Engineer: The target is a DUF6265 domain-containing protein from Bacteroidota.

Target sequence: MNKILILSTVFFMMTQLCQAQQSIAQVEFLVGTWKMGGKEMYEQWENTEGILKGHSYKMVEGEKLTTETLTIKIQEGRIVYEALVPNQNNGQSIHFILNAEVKDQLSFENSNHDFPKKIQYKKIDDNKLLVNVLGKNDQGFSYYLYKQ

Starting minibinder: EEVYFKFDEDDYEIEIYKVEDDGDEYAVFRKKNKETGEISEVRVNLDTLEVTETGDVSPVALRRALLLVDD

Structure prediction before any mutation:
């Protein structure tokens, strides 16, 4: 009786942790250091206790110059992509919500934003991502990232 | 000046380009309001990442434009 109840409780807690990590697991393929092909431009992601923390940077003569600070986290049951540009916009971030109806890639969307309205990450293979930065009617630009 | 992207939003025309000025190179994000003709512009020095801006321009758009115009 008590052993069965304890096992069921642990199993329930494990499934709850798996559901939370499963949700963040959708974005864990981003973890690592990625380089834009042919350029000294990088995007680095790390998972810290279920929050993906990232930053974009340029390498100039051995120095990192950070261009964006990024997070992906669960907020009120949704995956939220947050872009923060230090010392601008009064330190306020811009949020993009993962569109769960898009199945073949991560589509982070904010239709109230003028540009971009979407930032998308598609895993091409274990070492290559396609990033789309899109506005109205999916017009915009794209680039590849290569895992370092 | 090299125009890399030009596209339409409902209310805005947007250009992303690189310009050389006084020996420095800049990424420029330019947004023109179609109704008023008002122009908002943000420039990023490609070596220092120093930003100068006029008007209302999204910082995310600017930072992403760096990826395309910088050699």
């Amino acid at each position: 009786m008590n052993k069965i109840l304890i096992l069921s409780t642990v199993f329930f807690m494990m499934t709850q942790l798996c559901q939370a990590q499963q949700s963040i697991a959708q974005v864990e393929f981003l973890v690592g250091t990625w380089k834009m092909g042919g350029k000294e431009m990088y995007e680095q992601w790390e998972n810290t206790e279920g929050i993906l923390k990232g930053h974009s940077y340029k390498m100039v003569e051995g120095e990192k110059l950070t261009t964006e600070t990024l997070t992906i986290k669960i907020q009120e049951g949704r995956i939220v992509y947050e872009a923060l540009v230090p010392n601008q916009n009064n330190g306020q971030s811009i949020h993009f919500i993962l569109n769960a109806e898009v199945k073949d890639q991560l589509s982070f969307e904010n239709s109230n934003h003028d540009f971009p309205k979407k930032i998308q990450y598609k895993k091409i293979d274990d070492n290559k991502l396609l990033v789309n930065v899109l506005g109205k009617n999916d017009q915009g630009f794209s680039y590849y990232l290569y895992k370092q | 000046e090299e125009v890399y992207f030009k596209f339409d939003e409902d209310d805005y025309e947007i250009e992303i380009y690189k310009v050389e000025d006084d020996g420095d190179e800049y990424a420029v994000f330019r947004k023109k309001n179609k109704e008023t003709g008002e122009i908002s512009e943000v420039r990023v020095n490609l070596d220092t990442l120093e930003v100068t801006e006029t008007g209302d321009v999204s910082p995310v758009a600017l930072r992403r434009a760096l990826l395309l115009v910088d050699d």

Analyst: All structures and binding effects here are computed predictions, not measurements.

Engineer: Do Ser58Tyr and Arg63Thr in the binder improve predicted recognition of the target?

Analyst: No, it is essentially unaffected. Loop residue 58 trades its hydrogen bond with the target's His113 for packing against Asn89. Helix residue 63 leaves the target's Glu68 and Val85 for Thr67. The exchanges may offset each other, and the starting design remains the reference.

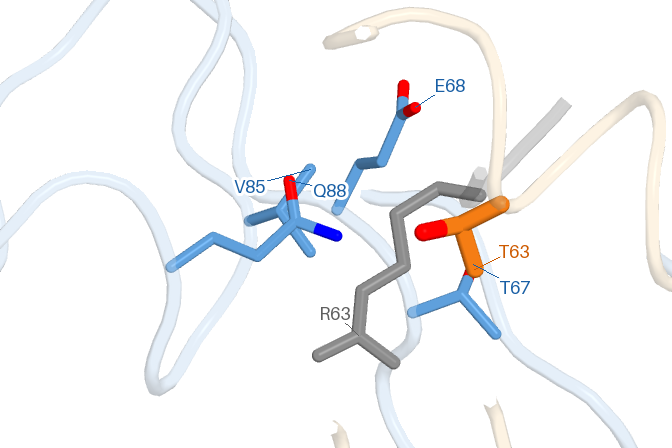
Arg63Thr near target Thr67, Glu68 and Val85, with the old side chain gray, the new one orange and target residues blue. Here and below, any dashes link polar atoms that lie close in one sampled model; a bond that most other predictions lack is treated as absent in the text.

Engineer: Evaluate the effect of Glu9Trp with Val69Ile on affinity.

Analyst: Predicted affinity falls sharply. Loop residue Glu9 lies against the target's Gly135 and Lys136, hydrogen-bonding to the latter's backbone, while Val69 in the helix only grazes its Lys39. The variant has no reliable placement on the target, so contacts cannot explain the drop.

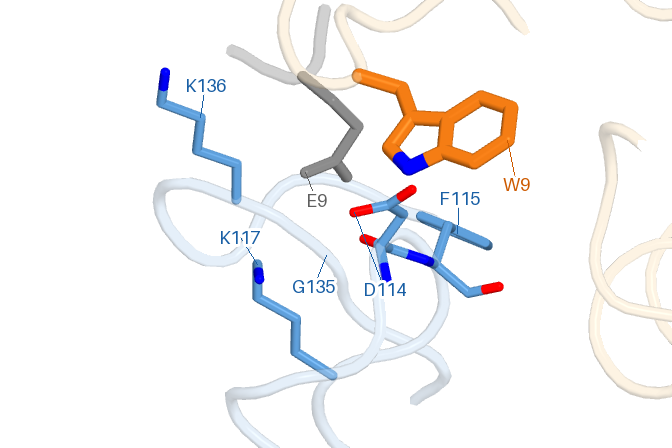
Glu9Trp near target Gly135 and Lys136.

Engineer: How would a binder carrying Glu9Leu, Asp47Glu and Val60Tyr fare?

Analyst: Likely worse than the reference. Leu9 gives up the target's Lys136 for Gln139, and loop residue 47 remains peripheral. In the helix, Val60 nestles against the target's Ile94, Phe96 and Pro116, whereas Tyr60 meets Pro116 and Ile119. The ring may be too large there, though no change is isolated.

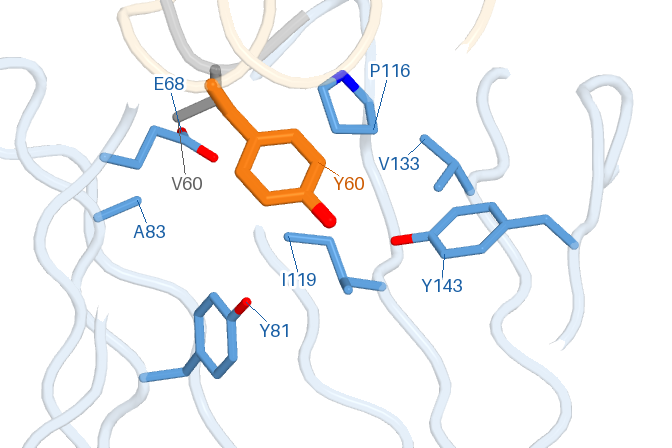
Val60Tyr near target Pro116 and Ile119.

Engineer: Your verdict on Glu9Tyr alone: help, hindrance or neither?

Analyst: Neither, in the predictions. Tyrosine loses the hydrogen bond to the target's Lys136 backbone but packs against Lys136 and Gln139. Apparently this position can do without an acid.

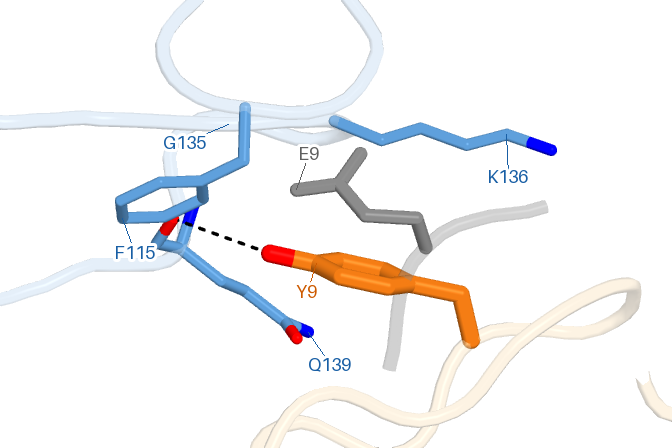
Glu9Tyr near target Lys136 and Gln139, with the old binder laid onto the new pose.

Engineer: Claim: a variant with Ile14Trp, Phe29Trp and Ala65Glu binds about as well as the reference. True or false?

Analyst: True, as modelled. On the binder's strands, residue 14 moves from the target's Phe115 to Asp114, while residue 29 keeps Phe115. In the helix, Glu65 reaches the target's Val133 and Phe141, but approaches its Glu68. Repulsion between the acids may cancel the added packing.

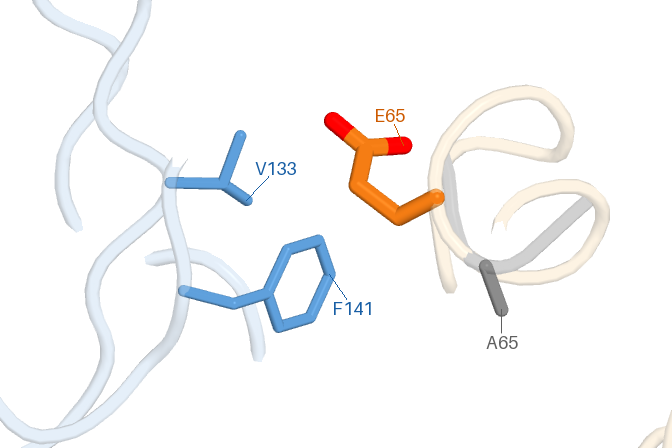
Ala65Glu near target Val133 and Phe141.

Engineer: Do Leu46Ile, Pro59Asn and Val69Ile improve recognition?

Analyst: No, predicted recognition holds steady. Loop residue 46 hydrogen-bonds to the target's Lys58 through its backbone, which isoleucine preserves. Helix residue 59 keeps the target's Val85 but loses Ile94, and Ile69 makes no lasting contact. Its tolerance here casts suspicion on Trp9 in the second round.

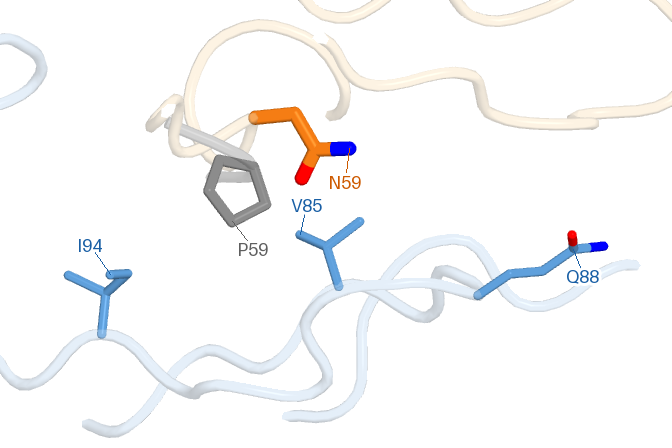
Pro59Asn near target Val85 and Ile94.

Engineer: What do Phe7Ile, Arg63Gln and Arg64Lys do to affinity?

Analyst: Predicted affinity increases, making this the new reference. On the first strand, Ile7 keeps the target's Phe115 and Gln139 and adds Gly135. Gln63 retains the target's Glu68 but loses Val85. In the helix, Arg64 forms salt bridges with the target's Glu43 and Glu68 and hydrogen bonds with Tyr81 and Tyr143, while Lys64 here just packs against Val133. Those losses make the gain hard to explain; smaller side chains may seat better, but none earns individual credit.

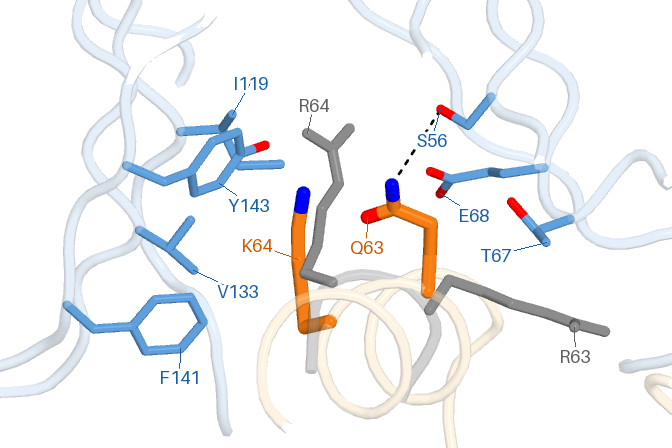
Arg64Lys and Arg63Gln near target Glu68, Val133 and Tyr143.

Engineer: Were the binder to carry Leu68Phe, how would it fare?

Analyst: Likely far worse than the reference. This residue near the helix's end still packs against the target's Phe141, but its backbone hydrogen bond to Lys39 disappears. I infer that the rigid ring fits poorly where leucine sits comfortably.

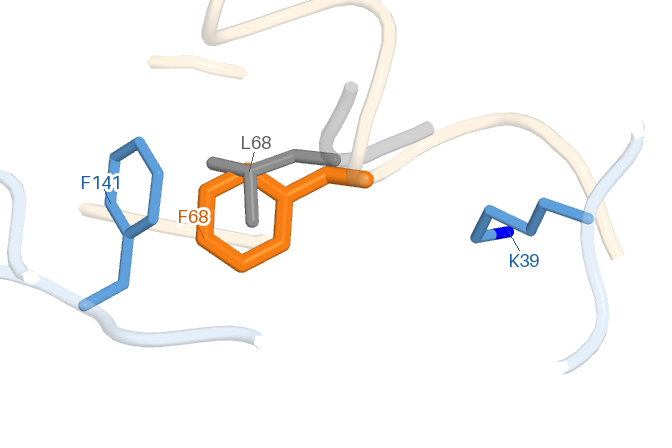
Leu68Phe near target Lys39 and Phe141.

Engineer: Are Leu46Met and Ala61Gly a help, a hindrance or neither?

Analyst: A predicted help, and both carry forward. Met46 preserves the backbone bond to the target's Lys58. Ala61 in the helix has no stable contact, whereas Gly61 forms a backbone-to-backbone hydrogen bond with the target's Phe115. The binder's Val51 and Glu53 also gain bonds to the target's Gln88 and Asn89, respectively. Removing a methyl group may allow a closer approach, though methionine could contribute.

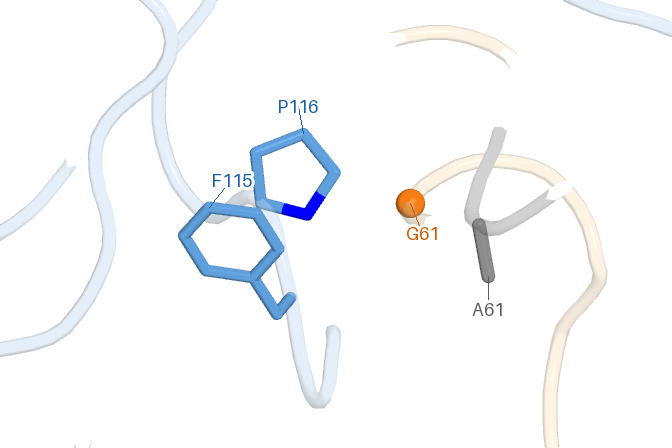
Ala61Gly near target Phe115 and Pro116.

Engineer: True or false: adding Ser58Ile and Asp70Phe leaves binding about equal.

Analyst: False; the variant is predicted to bind far worse. Ile58 packs against the target's Asn89, Ile94 and His113 but lacks serine's hydrogen bond to His113. Near the binder's tail, Asp70 has a salt bridge to the target's Lys58 and a backbone bond to Lys39, while Phe70 holds on to nothing. The binder shifts, plausibly because these polar anchors are gone.

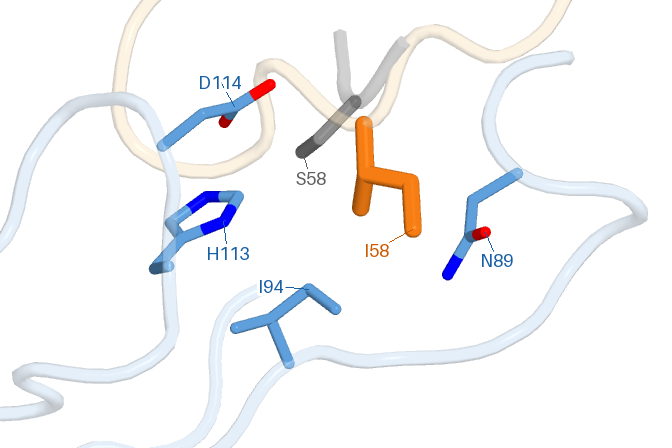
Ser58Ile near target Asn89, Ile94 and His113.

Engineer: Does Leu67Tyr confer improved recognition?

Analyst: Yes, predicted recognition improves, and this becomes the reference. The helix residue keeps its packing against the target's Met36 and Tyr143 and its backbone bond to Lys39. Tyrosine adds packing against Phe141 and a hydrogen bond to the Ser142 backbone. A ring with a polar tip seems well matched to this greasy patch with an available backbone partner.

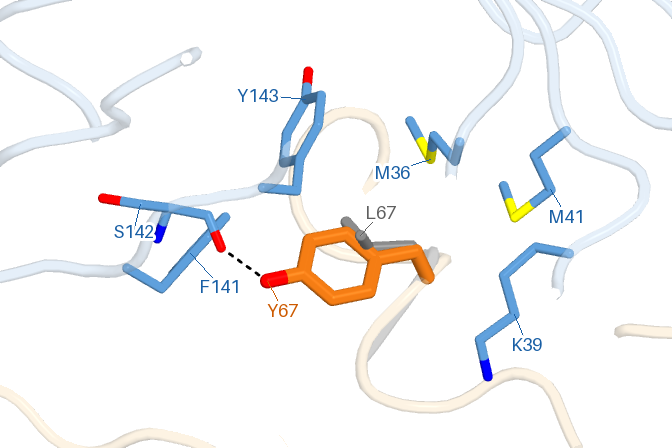
Leu67Tyr near target Met36, Phe141, Ser142 and Tyr143.

Engineer: Evaluate Val57Leu, Pro59Val and Val60Thr together.

Analyst: Predicted affinity decreases. Loop residue 57 now packs against the target's Asp114, and residue 59 swaps Val85 for a backbone bond to Gln88. Thr60 retains valine's current target neighbors, Ala83, Ile94 and His113, and adds a backbone bond to Phe115. However, the binder's Glu9 and Asp10 loosen their hold on the target's Lys136. That, or a hydroxyl in largely nonpolar surroundings, may outweigh the gains.

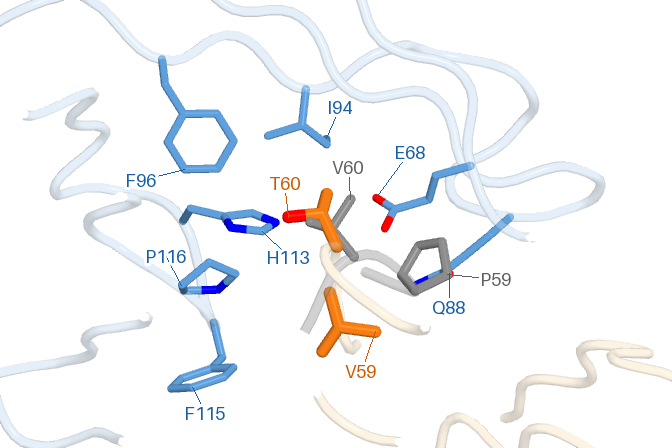
Val60Thr and Pro59Val near target Gln88, Ile94, His113 and Phe115.

Engineer: How would Asp10Glu fare?

Analyst: Likely on par with the reference, which stays. The longer loop acid keeps the salt bridge to the target's Lys136 but loses the packing, so charge seems to matter more than length. The binder's Gly61 also loses its backbone bond, suggesting that bond is not essential.

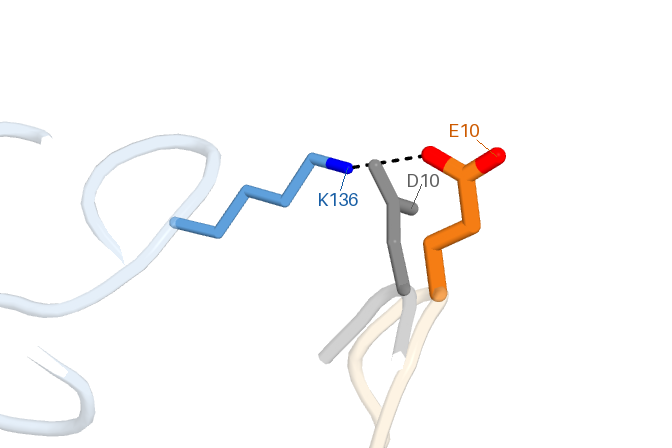
Asp10Glu near target Lys136.

Engineer: What is your verdict on Val60Thr with Leu66Met?

Analyst: A large hindrance, as computed. Thr60 leaves the target's Ala83, Ile94 and His113 for Phe96, and the binder's neighboring Ser58 and Gly61 lose backbone bonds. Helix residue 66 keeps the target's Met41 but loses Thr67. Either change could unsettle the helix.

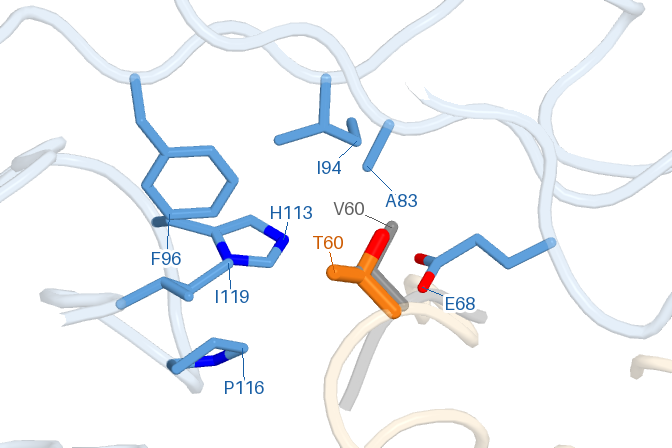
Val60Thr near target Ala83, Ile94, Phe96 and His113.

Engineer: Claim: the variant with Ser58Gln, Val60Thr and Leu68Phe matches the reference. True or false?

Analyst: False; modelled binding is much weaker. Gln58 still touches the target's His113 but loses serine's hydrogen bonds to His113 and Asp114. Thr60 again moves to the target's Phe96, and Phe68 stays against Phe141. Leu68Phe is costly by itself, so the others' share is uncertain.

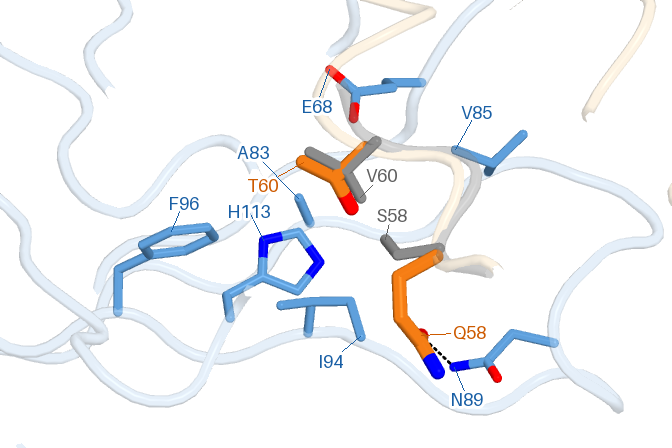
Val60Thr and Ser58Gln near target Ile94, Phe96 and His113.

Engineer: Do Ser58Gln, Leu66Met and Leu68Phe improve recognition?

Analyst: No, predicted recognition worsens greatly. Gln58 hydrogen-bonds to the target's Asn89 instead of His113 and Asp114, Met66 only brushes Met41, and Phe68 remains against Phe141. As in the previous round, the binder's Ile7 loses the target's Gly135 and Gln139. Val60 is intact, so the drop does not require threonine, and Phe68 is again a suspect.

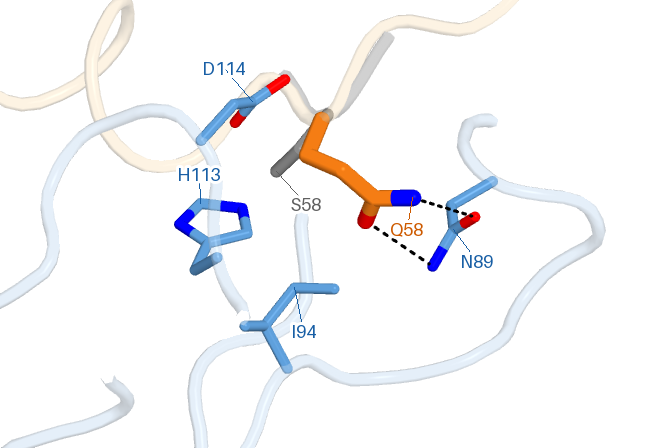
Ser58Gln near target Asn89, His113 and Asp114.

Engineer: Evaluate the effect of Met46Trp with Tyr67Leu.

Analyst: Predicted affinity drops steeply. Trp46 keeps the backbone bond to the target's Lys58. Leu67 picks up the target's Met41 but surrenders Phe141 and the Ser142 hydrogen bond. Undoing the tyrosine gain probably explains part of the drop, and tryptophan's bulk may add to it.

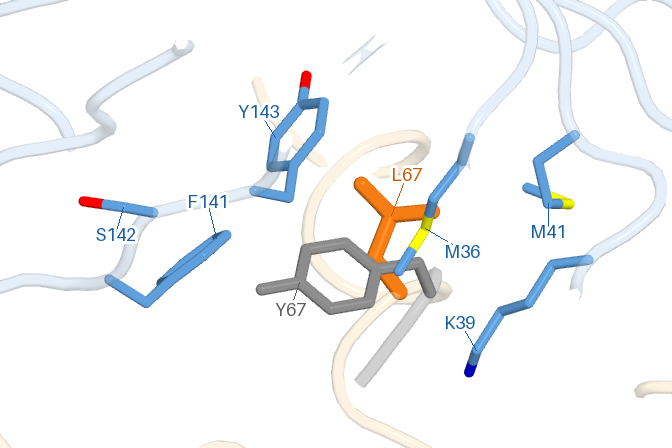
Tyr67Leu near target Met41, Phe141 and Ser142.

Engineer: Which design is best overall?

Analyst: The one carrying Phe7Ile, Leu46Met, Ala61Gly, Arg63Gln, Arg64Lys and Leu67Tyr. It is predicted to bind far better than the start, with a confidently modelled interface.

Final sequence: EEVYFKIDEDDYEIEIYKVEDDGDEYAVFRKKNKETGEISEVRVNMDTLEVTETGDVSPVGLQKALYLVDD

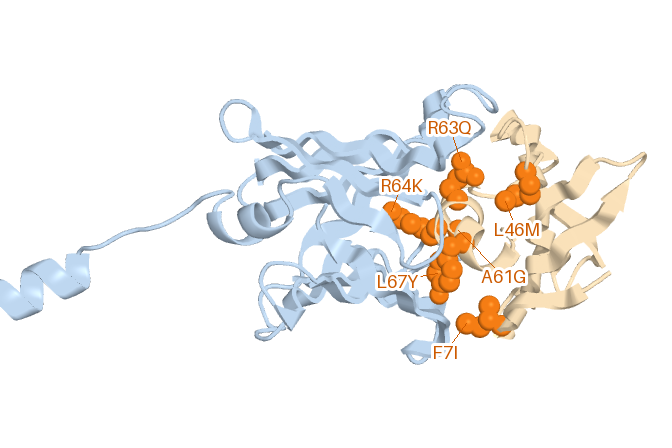
The whole final complex, with the target pale blue, the binder pale orange and side chains that differ from the start as orange spheres.

Engineer: What does this target want from a binder?

Analyst: The predictions favor a closely fitted helix lying across the target's strands. The clearest preferences, each tested alone, are at binder position 67, where tyrosine packs among the target's Met36, Phe141 and Tyr143 and bonds to Ser142, and at 68, where leucine suits Phe141 much better than phenylalanine.

Evidence from combined changes favors compact, nonpolar Val60 against the target's Ile94, tiny Gly61 beside Phe115, and Leu66 against Met41 and Thr67. Gln63 and Lys64 sit by the target's Glu68, which forms a salt bridge with that lysine in the final model. Outside the helix, the binder's hydrophobic Phe5, Ile7 and Phe29 cover the target's Phe115, and Met46 bonds to Lys58 through its backbone.

At the edges, the predictions favor keeping an acid at binder position 10 for the target's Lys136, Asp70 for its Lys58, and Ser58 for its His113, although Tyr58 is tolerated in one combination. They argue against Phe68 and, less certainly, against Thr60, Tyr60, Met66, Phe70, isoleucine or glutamine at 58, and tryptophan at 9 or 46.